The binder, an antibody Fv, covers a largely helical surface of a helix-turn-helix domain-containing protein from Alphaproteobacteria. All structures and outcomes here are computed, and none has been confirmed by experiment.

Target sequence: MTIREIFARNLRRLRHSRRLSQEKLAHLAGIDRTYVSSLERSVYSPTIDMVATLATILEVSPEDLLRADLAVAAPGETTREELFPS

Starting design: VH: EVQLVESGGGLVQPGGSLRLSCAASEFTLSSYFMSWVRQAPGKGLEWVSVILNTGNAHYADSVKGRFTISRDSSKNTLYLQMNSLRAEDTAVYYCARAAYLGYFDYWGQGTLVTVSS VL: DIQMTQPPSPLFASVGDRVTITCRASQSSYNRLAWYQQKPGKAPKLLIYKASTLQSGVPSRFSGSGSETEFTLTISSLQPDDFATYYCQQFQLLEVTFGQGTKVEIK

Co-folded model of the target and the binder:
């Protein structure tokens, strides 16, 4: 997987775990829904600042969005080890 | 050293308006989430508003429609425009810098707003 | 909305005491909890973030623990400089919520 594909997968998984639509995430971040869709389809490479903004909204660190081995709990289930592997 | 300096507080009548400023030094203000947090005399901390690095803004329900957060990147300054002021808006207003995880690592010393007849 | 509950103020203690302050959140937010210290007439100061990570420059007698909805700030041996009010804070979907504060006063 490319780093862009890793980011796209992690973004989609974390957004779903927060029960956020693409539209709601876009509204929170102040960006277009179509841009969120494009990021989740690996069409665009986000800026570093955009990675940090999305990470803050999704309540993870920016490096978690770029991690190939990120584990994400299902909605309504939270494990500290899956969100913050050490 | 990172510094945040608030100004523009004072005495204002109910229904009046006031604009607060927060001058930032030693960092680029537009690269961070920036917030206003207020504290009524003898009371706890209350979050008021945030402006994201994207320029998007969010507000506490108690101030929506009355307050506007903004910034001027050329002056490295954050603003809070407060309209339709009420007695319950009386507080010390702090400018705070949020790290990318949503906690406030630097605070200004605050500016007092008093809304009274 | 998230509600943050701290024990009633004041909490009376003596220098040298182990002091424990609790914070309960109405909803879990992936342990994005912070603790702040505030002295009269001063701005709040960040002590702990991510529930248990000590901010740079904060004395090691401060520690944070807990997860999900129950969090604890501990001062292992209270010093004269530690008489202050302590706030917990949670961040969720760009909204910030503070606890009402716990004031630590001299016994």
């Amino acid at each position: 997987m490319t780093i862009r594909e890793i980011f796209a997968r992690n973004l989609r998984r974390l957004r779903h775990s927060r029960r956020l639509s693409q539209e709601k995430l876009a509204h929170l971040a102040g960006i277009d829904r179509t841009y969120v869709s494009s990021l989740e389809r690996s069409v665009y490479s986000p800026t570093i600042d955009m990675v940090a903004t999305l990470a803050t909204i999704l309540e993870v660190s920016p490096e978690d969005l770029l991690r190939a081995d990120l584990a994400v709990a299902a909605p309504g289930e939270t494990t500290r080890e899956e969100l913050f592997p050490s | 050293e990172v510094q945040l300096v608030e100004s523009g507080g004072g005495l204002v009548q109910p229904g009046g308006s006031l604009r607060l400023s927060c001058a930032a030094s030693e960092f680029t203000l537009s690269s961070y989430f920036m917030s206003w947090v207020r504290q009524a005399p003898g009371k706890g901390l209350e979050w008021v508003s945030v402006i994201l690095n994207t320029g998007n803004a969010h507000y506490a329900d108690s101030v929506k429609g009355r307050f506007t957060i903004s910034r001027d990147s050329s002056k490295n300054t954050l603003y809070l425009q407060m309209n339709s002021l009420r007695a319950e808006d009386t507080a010390v207003y702090y400018c705070a810098r949020a790290a990318y995880l949503g906690y406030f690592d630097y605070w200004g010393q605050g500016t007092l707003v008093t809304v009274s007849s | 909305d998230i509600q943050m509950t701290q024990p009633p103020s004041p909490l009376f203690a003596s220098v040298g005491d182990r002091v424990t302050i609790t914070c309960r959140a109405s909803q879990s937010s992936y342990n994005r909890l912070a603790w702040y210290q505030q002295k009269p007439g001063k701005a709040p100061k960040l002590l702990i973030y991510k529930a248990s990570t000590l901010q740079s420059g904060v004395p090691s007698r401060f520690s944070g623990s807990g997860s999900e909805t129950e969090f604890t700030l501990t001062i292992s041996s209270l010093q004269p400089d530690d008489f202050a009010t302590y706030y917990c804070q949670q961040f969720q979907l760009l909204e910030v919520t503070f606890g009402q504060g716990t004031k630590v006063e001299i016994k």

Residues are numbered sequentially along each chain, without an antibody numbering scheme. The covered surface includes target R18 to G30 on one side and the helix bearing target T53, T56 and I57 on the other, followed by a loop at E59 to S61. Each variant is compared with the template, the best design so far, which is initially the starting design.

## Variant 1

Heavy-chain N56Y + light-chain F91Y is computed to be unfavorable. In the template, heavy-chain N56 in CDR-H2 hydrogen-bonds to the backbone of target H27 and L28, while light-chain F91 in CDR-L3 rests against target T56. The variant cannot be placed reliably, so the fate of these contacts is unknown.

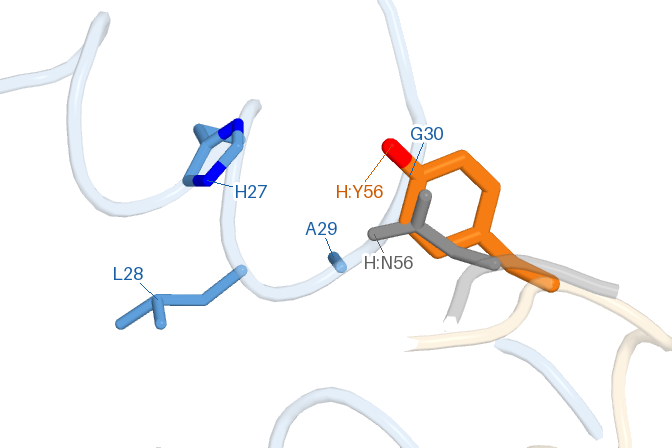
Heavy-chain N56Y is shown near target H27, L28, A29 and G30, with the old side chain gray, the new one orange and target residues blue. Each close-up shows one of several predicted models, with close polar atoms joined by dashes; some don't hold up in repeat predictions, and the text doesn't count them.

## Variant 2

Heavy-chain L52W + G102R with light-chain R32L + L93M scores far below the template, and its binding mode is uncertain. Originally, heavy-chain L52 meets target A29 and heavy-chain G102 grazes target T56; light-chain R32 and L93 both contact target E59. Added bulk or the loss of a positive charge beside that glutamate could be responsible.

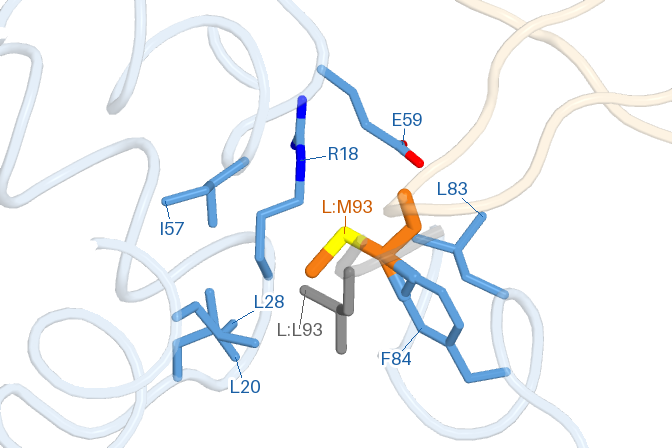
Light-chain L93M is shown with target R18, L20, L28, I57 and E59.

## Variant 3

With heavy-chain F33Y + H58L and light-chain F91W + L93G, predicted binding is sharply reduced. The template sets both phenylalanines against target T56, heavy-chain H58 against target L28, and light-chain L93 against target L20. No dependable structure emerges, and the four effects cannot be separated.

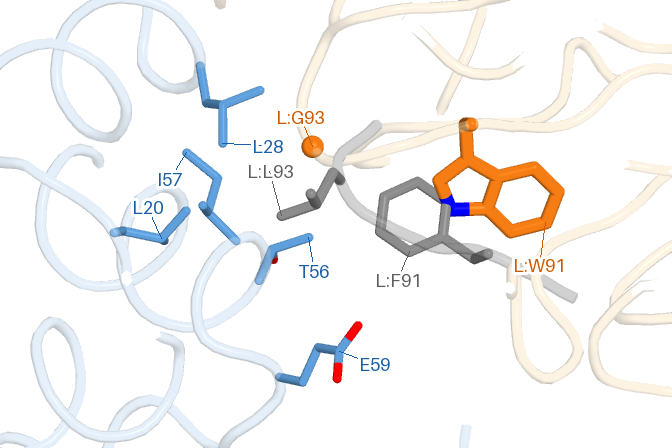
Light-chain L93G and F91W appear beside target L20, L28, T56, I57 and E59.

## Variant 4

Light-chain F91Y alone is expected to reduce affinity greatly. It adds only a hydroxyl to the ring that lies against target T56, yet the model no longer settles on a pose. The starting interface may have no room or partner for that polar group.

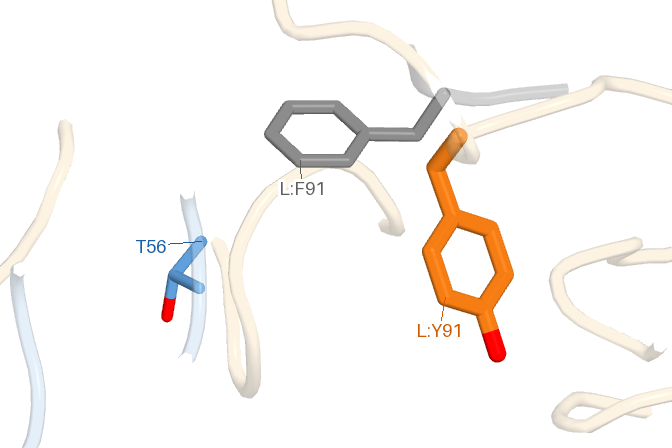
Light-chain F91Y, overlaid on the earlier design's pose, is shown with target T56.

## Variant 5

Heavy-chain F33R + Y100I is computed to be strongly unfavorable. Heavy-chain F33 in CDR-H1 covers target T53 and T56, and heavy-chain Y100 in CDR-H3 lies over target S61 and P62. The new arrangement is unresolved, but removing both rings plausibly costs packing, and arginine brings a charge to an uncharged patch.

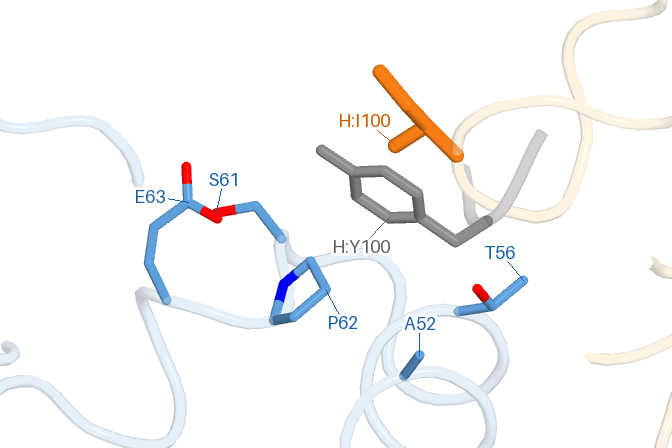
Heavy-chain Y100I is superposed on the earlier pose near target A52, T56, S61, P62 and E63.

## Variant 6

Light-chain S29Q + L94Y is predicted to diminish binding substantially. In the template, light-chain S29 only brushes target E59, whereas light-chain L94 nestles against target L28 and I57. Tyrosine may be too large for that spot, though the variant yields no trustworthy structure to check this against.

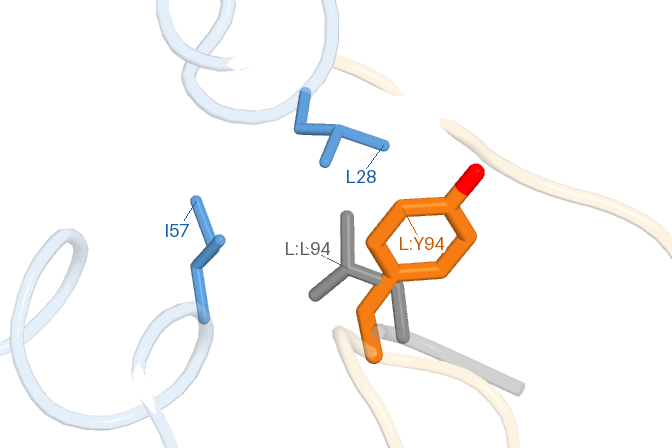
Light-chain L94Y is shown beside target L28 and I57.

## Variant 7

Heavy-chain N53Q + N56Y + L101G with light-chain F91Y is predicted to boost binding greatly, and becomes the template. Heavy-chain N53 hydrogen-bonds only to target T53; the longer glutamine bonds to both T53 and T56 and also contacts target A52. Heavy-chain Y56 keeps the contact with target G30 but gives up the asparagine's hydrogen bonds. Heavy-chain G101 loses the leucine's contact with target S61, and light-chain Y91 has no consistent partner.

The pose shifts, bringing heavy-chain F33, L52 and T54 against target I57, T53 and D49, respectively, while heavy-chain T54 and Y100 each lose a hydrogen bond. The two tyrosine mutations are unfavorable together in variant 1, so adding heavy-chain N53Q + L101G reverses their result, although neither addition is isolated.

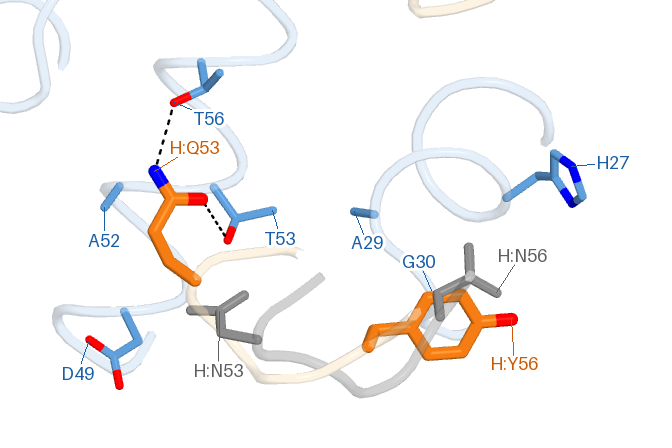
Heavy-chain N53Q and N56Y are shown with target H27, A29, G30, D49, A52, T53 and T56.

## Variant 8

Heavy-chain Q53M + H58Q scores far below the template. Methionine still touches target A52, T53 and T56, but lacks the amide that hydrogen-bonds to the threonines. Heavy-chain Q58 does not maintain the histidine's packing or hydrogen bond with target L28, and a salt bridge from light-chain E95 to target K24 also disappears. Lost polar contacts at either mutated site could explain the drop.

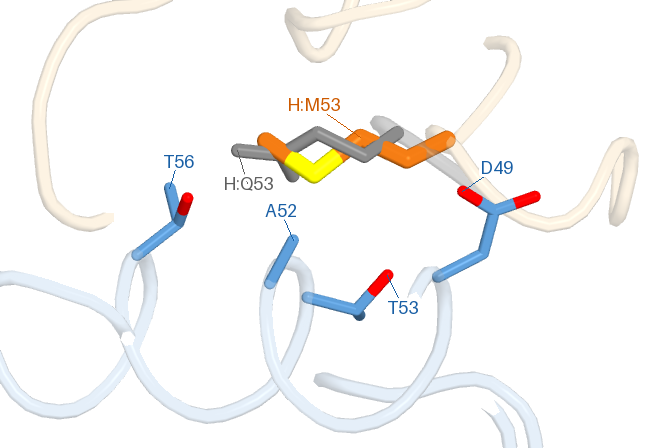
Heavy-chain Q53M appears with target D49, A52, T53 and T56.

## Variant 9

Heavy-chain Q53S with light-chain Y30L + K50D + L94I is expected to reduce affinity sharply. Serine is probably too short to bridge target T53 and T56 as glutamine does. Of the light-chain residues replaced, Y30 and K50 make only glancing contacts, while L94 meets target L28 and I57. With the pose undetermined, the cause remains open.

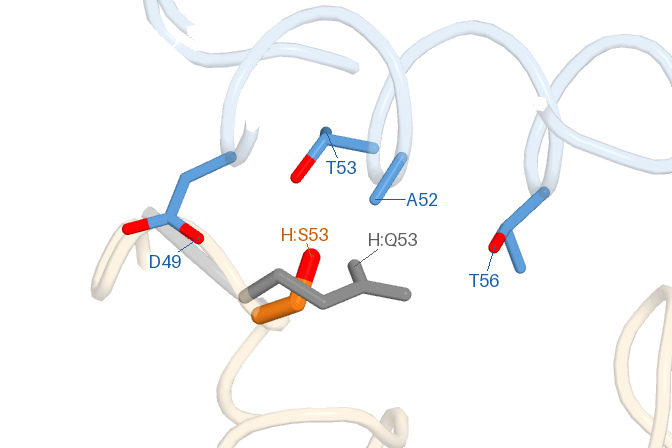
Heavy-chain Q53S is laid onto the earlier pose beside target D49, A52, T53 and T56.

## Variant 10

Predicted binding is much reduced by heavy-chain Q53V + light-chain Y30V. Heavy-chain V53 touches target D49 and makes neither threonine hydrogen bond, and the contacts gained by heavy-chain F33, L52 and T54 in variant 7 vanish. Light-chain V30 loses only faint contacts with target R19 and G76, which makes the missing glutamine the likelier cause.

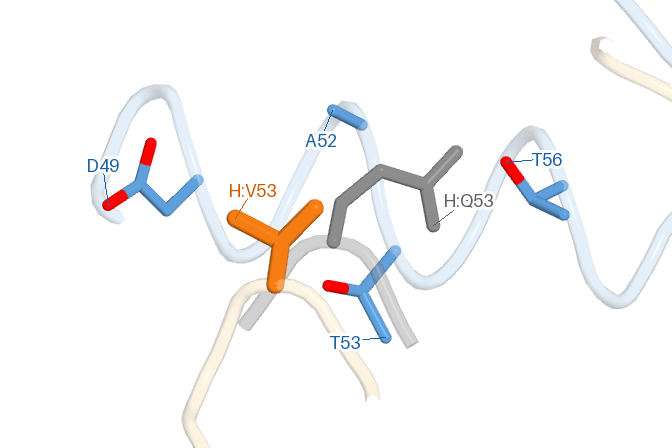
Heavy-chain Q53V is shown near target D49, A52, T53 and T56.

## Variant 11

Light-chain K50E leaves predicted binding essentially unchanged, and the template is retained. The CDR-L2 lysine just reaches target E82, while the glutamate sits near the like charge of target E59. Tolerance of a charge reversal suggests that this position contributes little.

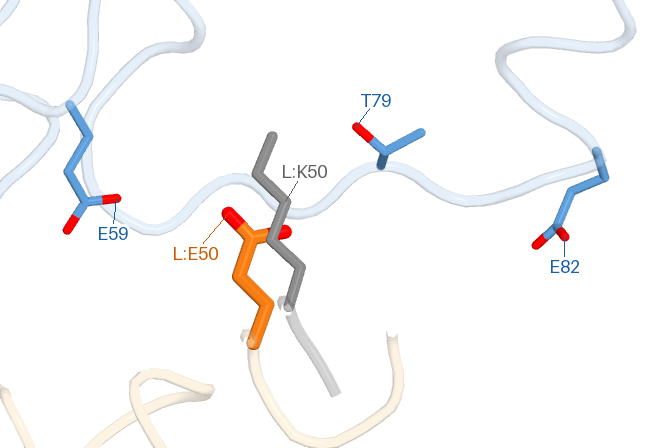
Light-chain K50E is shown with target E59, T79 and E82.

## Variant 12

Light-chain N31E scores below the template. Neither side chain at this CDR-L1 position contacts the target consistently, so direct contacts do not explain the result. The effect may be indirect, since light-chain L93 leaves target L20 and light-chain E95 loses its salt bridge to target K24.

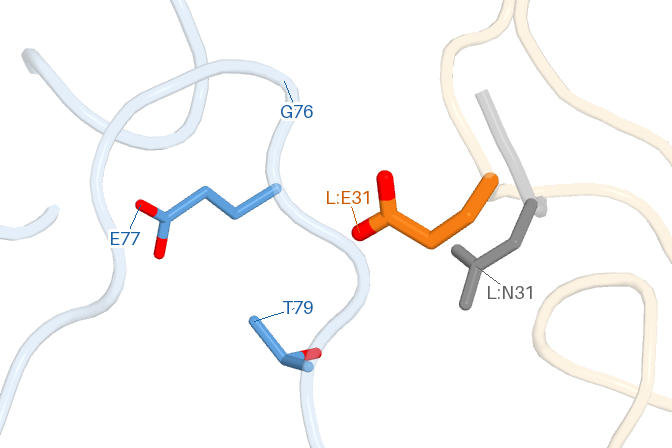
Light-chain N31E appears near target G76, E77 and T79.

## Variant 13

Heavy-chain Y56T is computed to be highly unfavorable. Both residues contact target G30, and heavy-chain Y100 even gains a contact with target P62, so the pairings alone do not account for the loss. A broad ring may cover the exposed backbone at a glycine better than a small, branched side chain can.

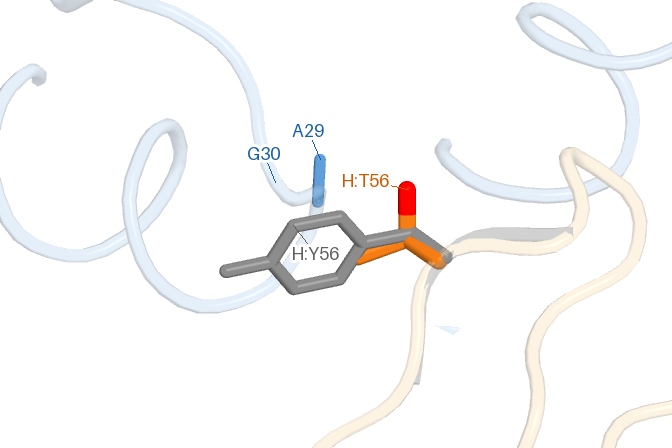
Heavy-chain Y56T is shown beside target A29 and G30.

## Variant 14

Heavy-chain Q53K + Y56L with light-chain K50N + L93M is predicted to diminish binding severely. It removes both the amide that bonds to target T53 and T56 and the ring over target G30, and it alters the light-chain contact with target L20. The model finds no convincing placement, and no single mutation can be blamed.

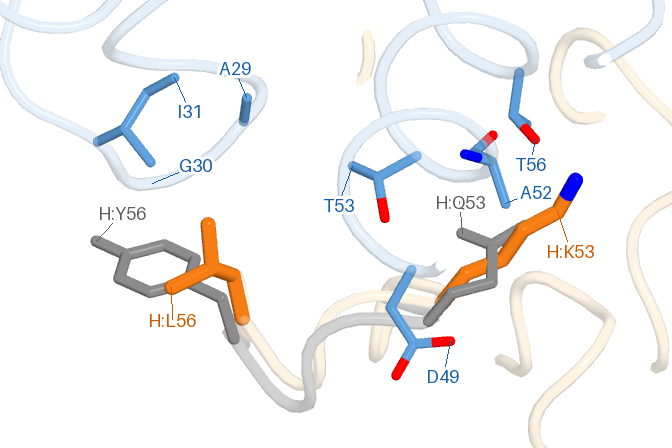
Heavy-chain Q53K and Y56L are overlaid on the earlier pose with target A29, G30, I31, D49, A52, T53 and T56.

## Variant 15

For light-chain K50H + L93F, predicted binding falls far below that of the template, and the docking is uncertain. Light-chain position 50 tolerates glutamate in variant 11, so suspicion falls on the phenylalanine, which may crowd the site where light-chain L93 meets target L20.

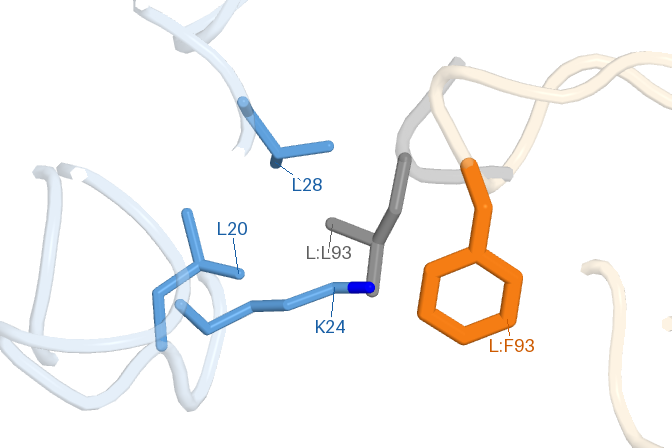
Light-chain L93F is superposed on the earlier pose near target L20, K24 and L28.

## Variant 16

Light-chain L94S is expected to enhance affinity and is carried forward. Serine only skims target L28 and I57, where leucine makes full contact, but heavy-chain H58 now lies against target H27 and hydrogen-bonds to its backbone. The smaller side chain may let the neighboring heavy chain settle closer.

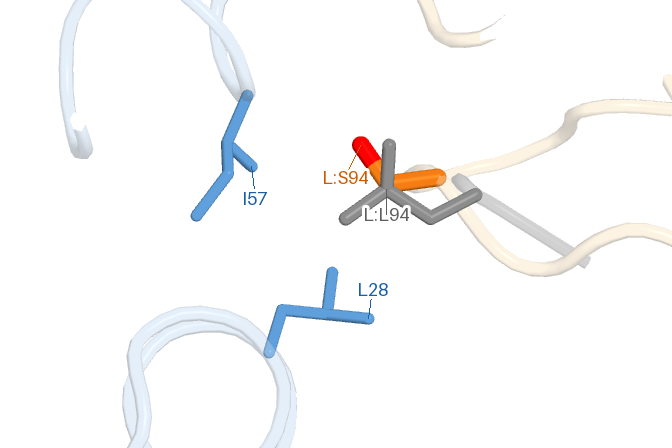
Light-chain L94S is shown with target L28 and I57.

## Variant 17

Light-chain Y30D + L93G scores above the template and replaces it. Light-chain Y30 has no stable contact at this stage, and the aspartate lightly touches target R19 and G76, perhaps benefiting from the arginine's charge. Glycine gives up the leucine's contacts with target L20 and K24. In exchange, light-chain S94 hydrogen-bonds to the backbone of target L28, and light-chain E95 bonds to target H27 and contacts L28. A less bulky CDR-L3 may fit more closely, but the two mutations are not tested separately on this template.

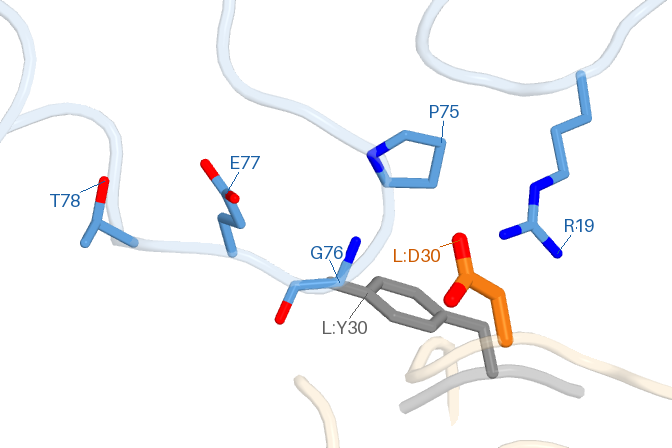
Light-chain Y30D appears with target R19, P75, G76, E77 and T78.

## Variant 18

Heavy-chain Y56H + light-chain D30I is computed to be very unfavorable. Histidine still meets target G30, and isoleucine rests against target R19 without a complementary charge. The pose moves, breaking the hydrogen bond from light-chain S94 to target L28 and the polar contacts from light-chain E95 to target K24 and H27. Either mutation could drive this change.

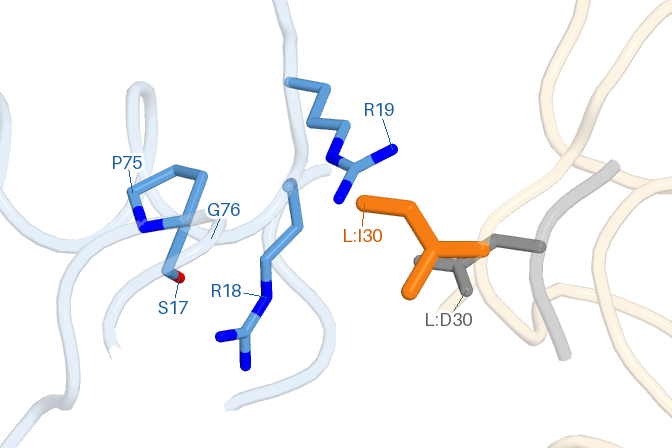
Light-chain D30I is shown near target S17, R18, R19, P75 and G76.

## The final design

Variant 17 is the best design overall. It scores far above the start and has a confidently predicted interface, carrying heavy-chain N53Q + N56Y + L101G and light-chain Y30D + F91Y + L93G + L94S.

Final design: VH: EVQLVESGGGLVQPGGSLRLSCAASEFTLSSYFMSWVRQAPGKGLEWVSVILQTGYAHYADSVKGRFTISRDSSKNTLYLQMNSLRAEDTAVYYCARAAYGGYFDYWGQGTLVTVSS VL: DIQMTQPPSPLFASVGDRVTITCRASQSSDNRLAWYQQKPGKAPKLLIYKASTLQSGVPSRFSGSGSETEFTLTISSLQPDDFATYYCQQYQGSEVTFGQGTKVEIK

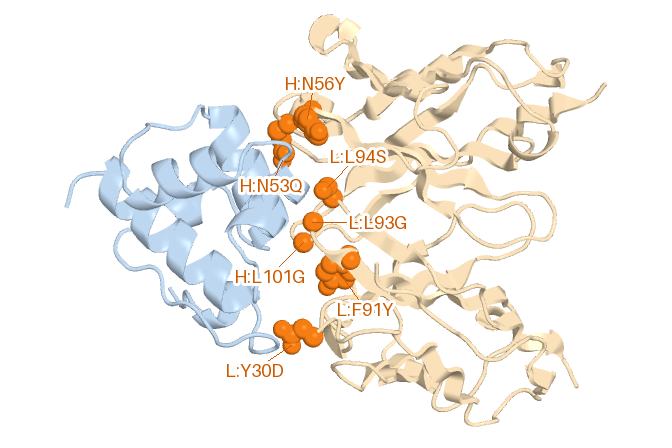
The whole final complex is shown with the target pale blue, the binder pale orange and side chains that differ from the start as orange spheres.

## What the predictions favor

On the target helix from D49 to I57, the predictions favor hydrogen bonding surrounded by nonpolar packing. Heavy-chain Q53 has the reach and the amide to engage target T53 and T56, flanked by heavy-chain F33 and L52, while heavy-chain G101 bonds to target T56 backbone to backbone. Every variant that replaces the glutamine scores far lower, though each also carries other mutations. Tyrosines suit the adjoining loops, with heavy-chain Y56 over target G30 and heavy-chain Y100 along target E59 to P62.

Around target K24, H27 and L28, the preference is for polar partners and little bulk. Heavy-chain H58 and light-chain S94 bond to the target backbone, light-chain G93 leaves room, and light-chain E95 pairs with target K24 and H27. At the edge, light-chain R32 forms a salt bridge with target E59 despite lying near target R18, and light-chain framework residue E68 forms another with target R19.

The predictions argue against replacing heavy-chain Q53 or Y56 and against acid at light-chain position 31, and less directly against aromatic bulk at light-chain positions 93 and 94. Light-chain F91Y is best avoided on its own, since it appears in an improved design only alongside the heavy-chain mutations of variant 7.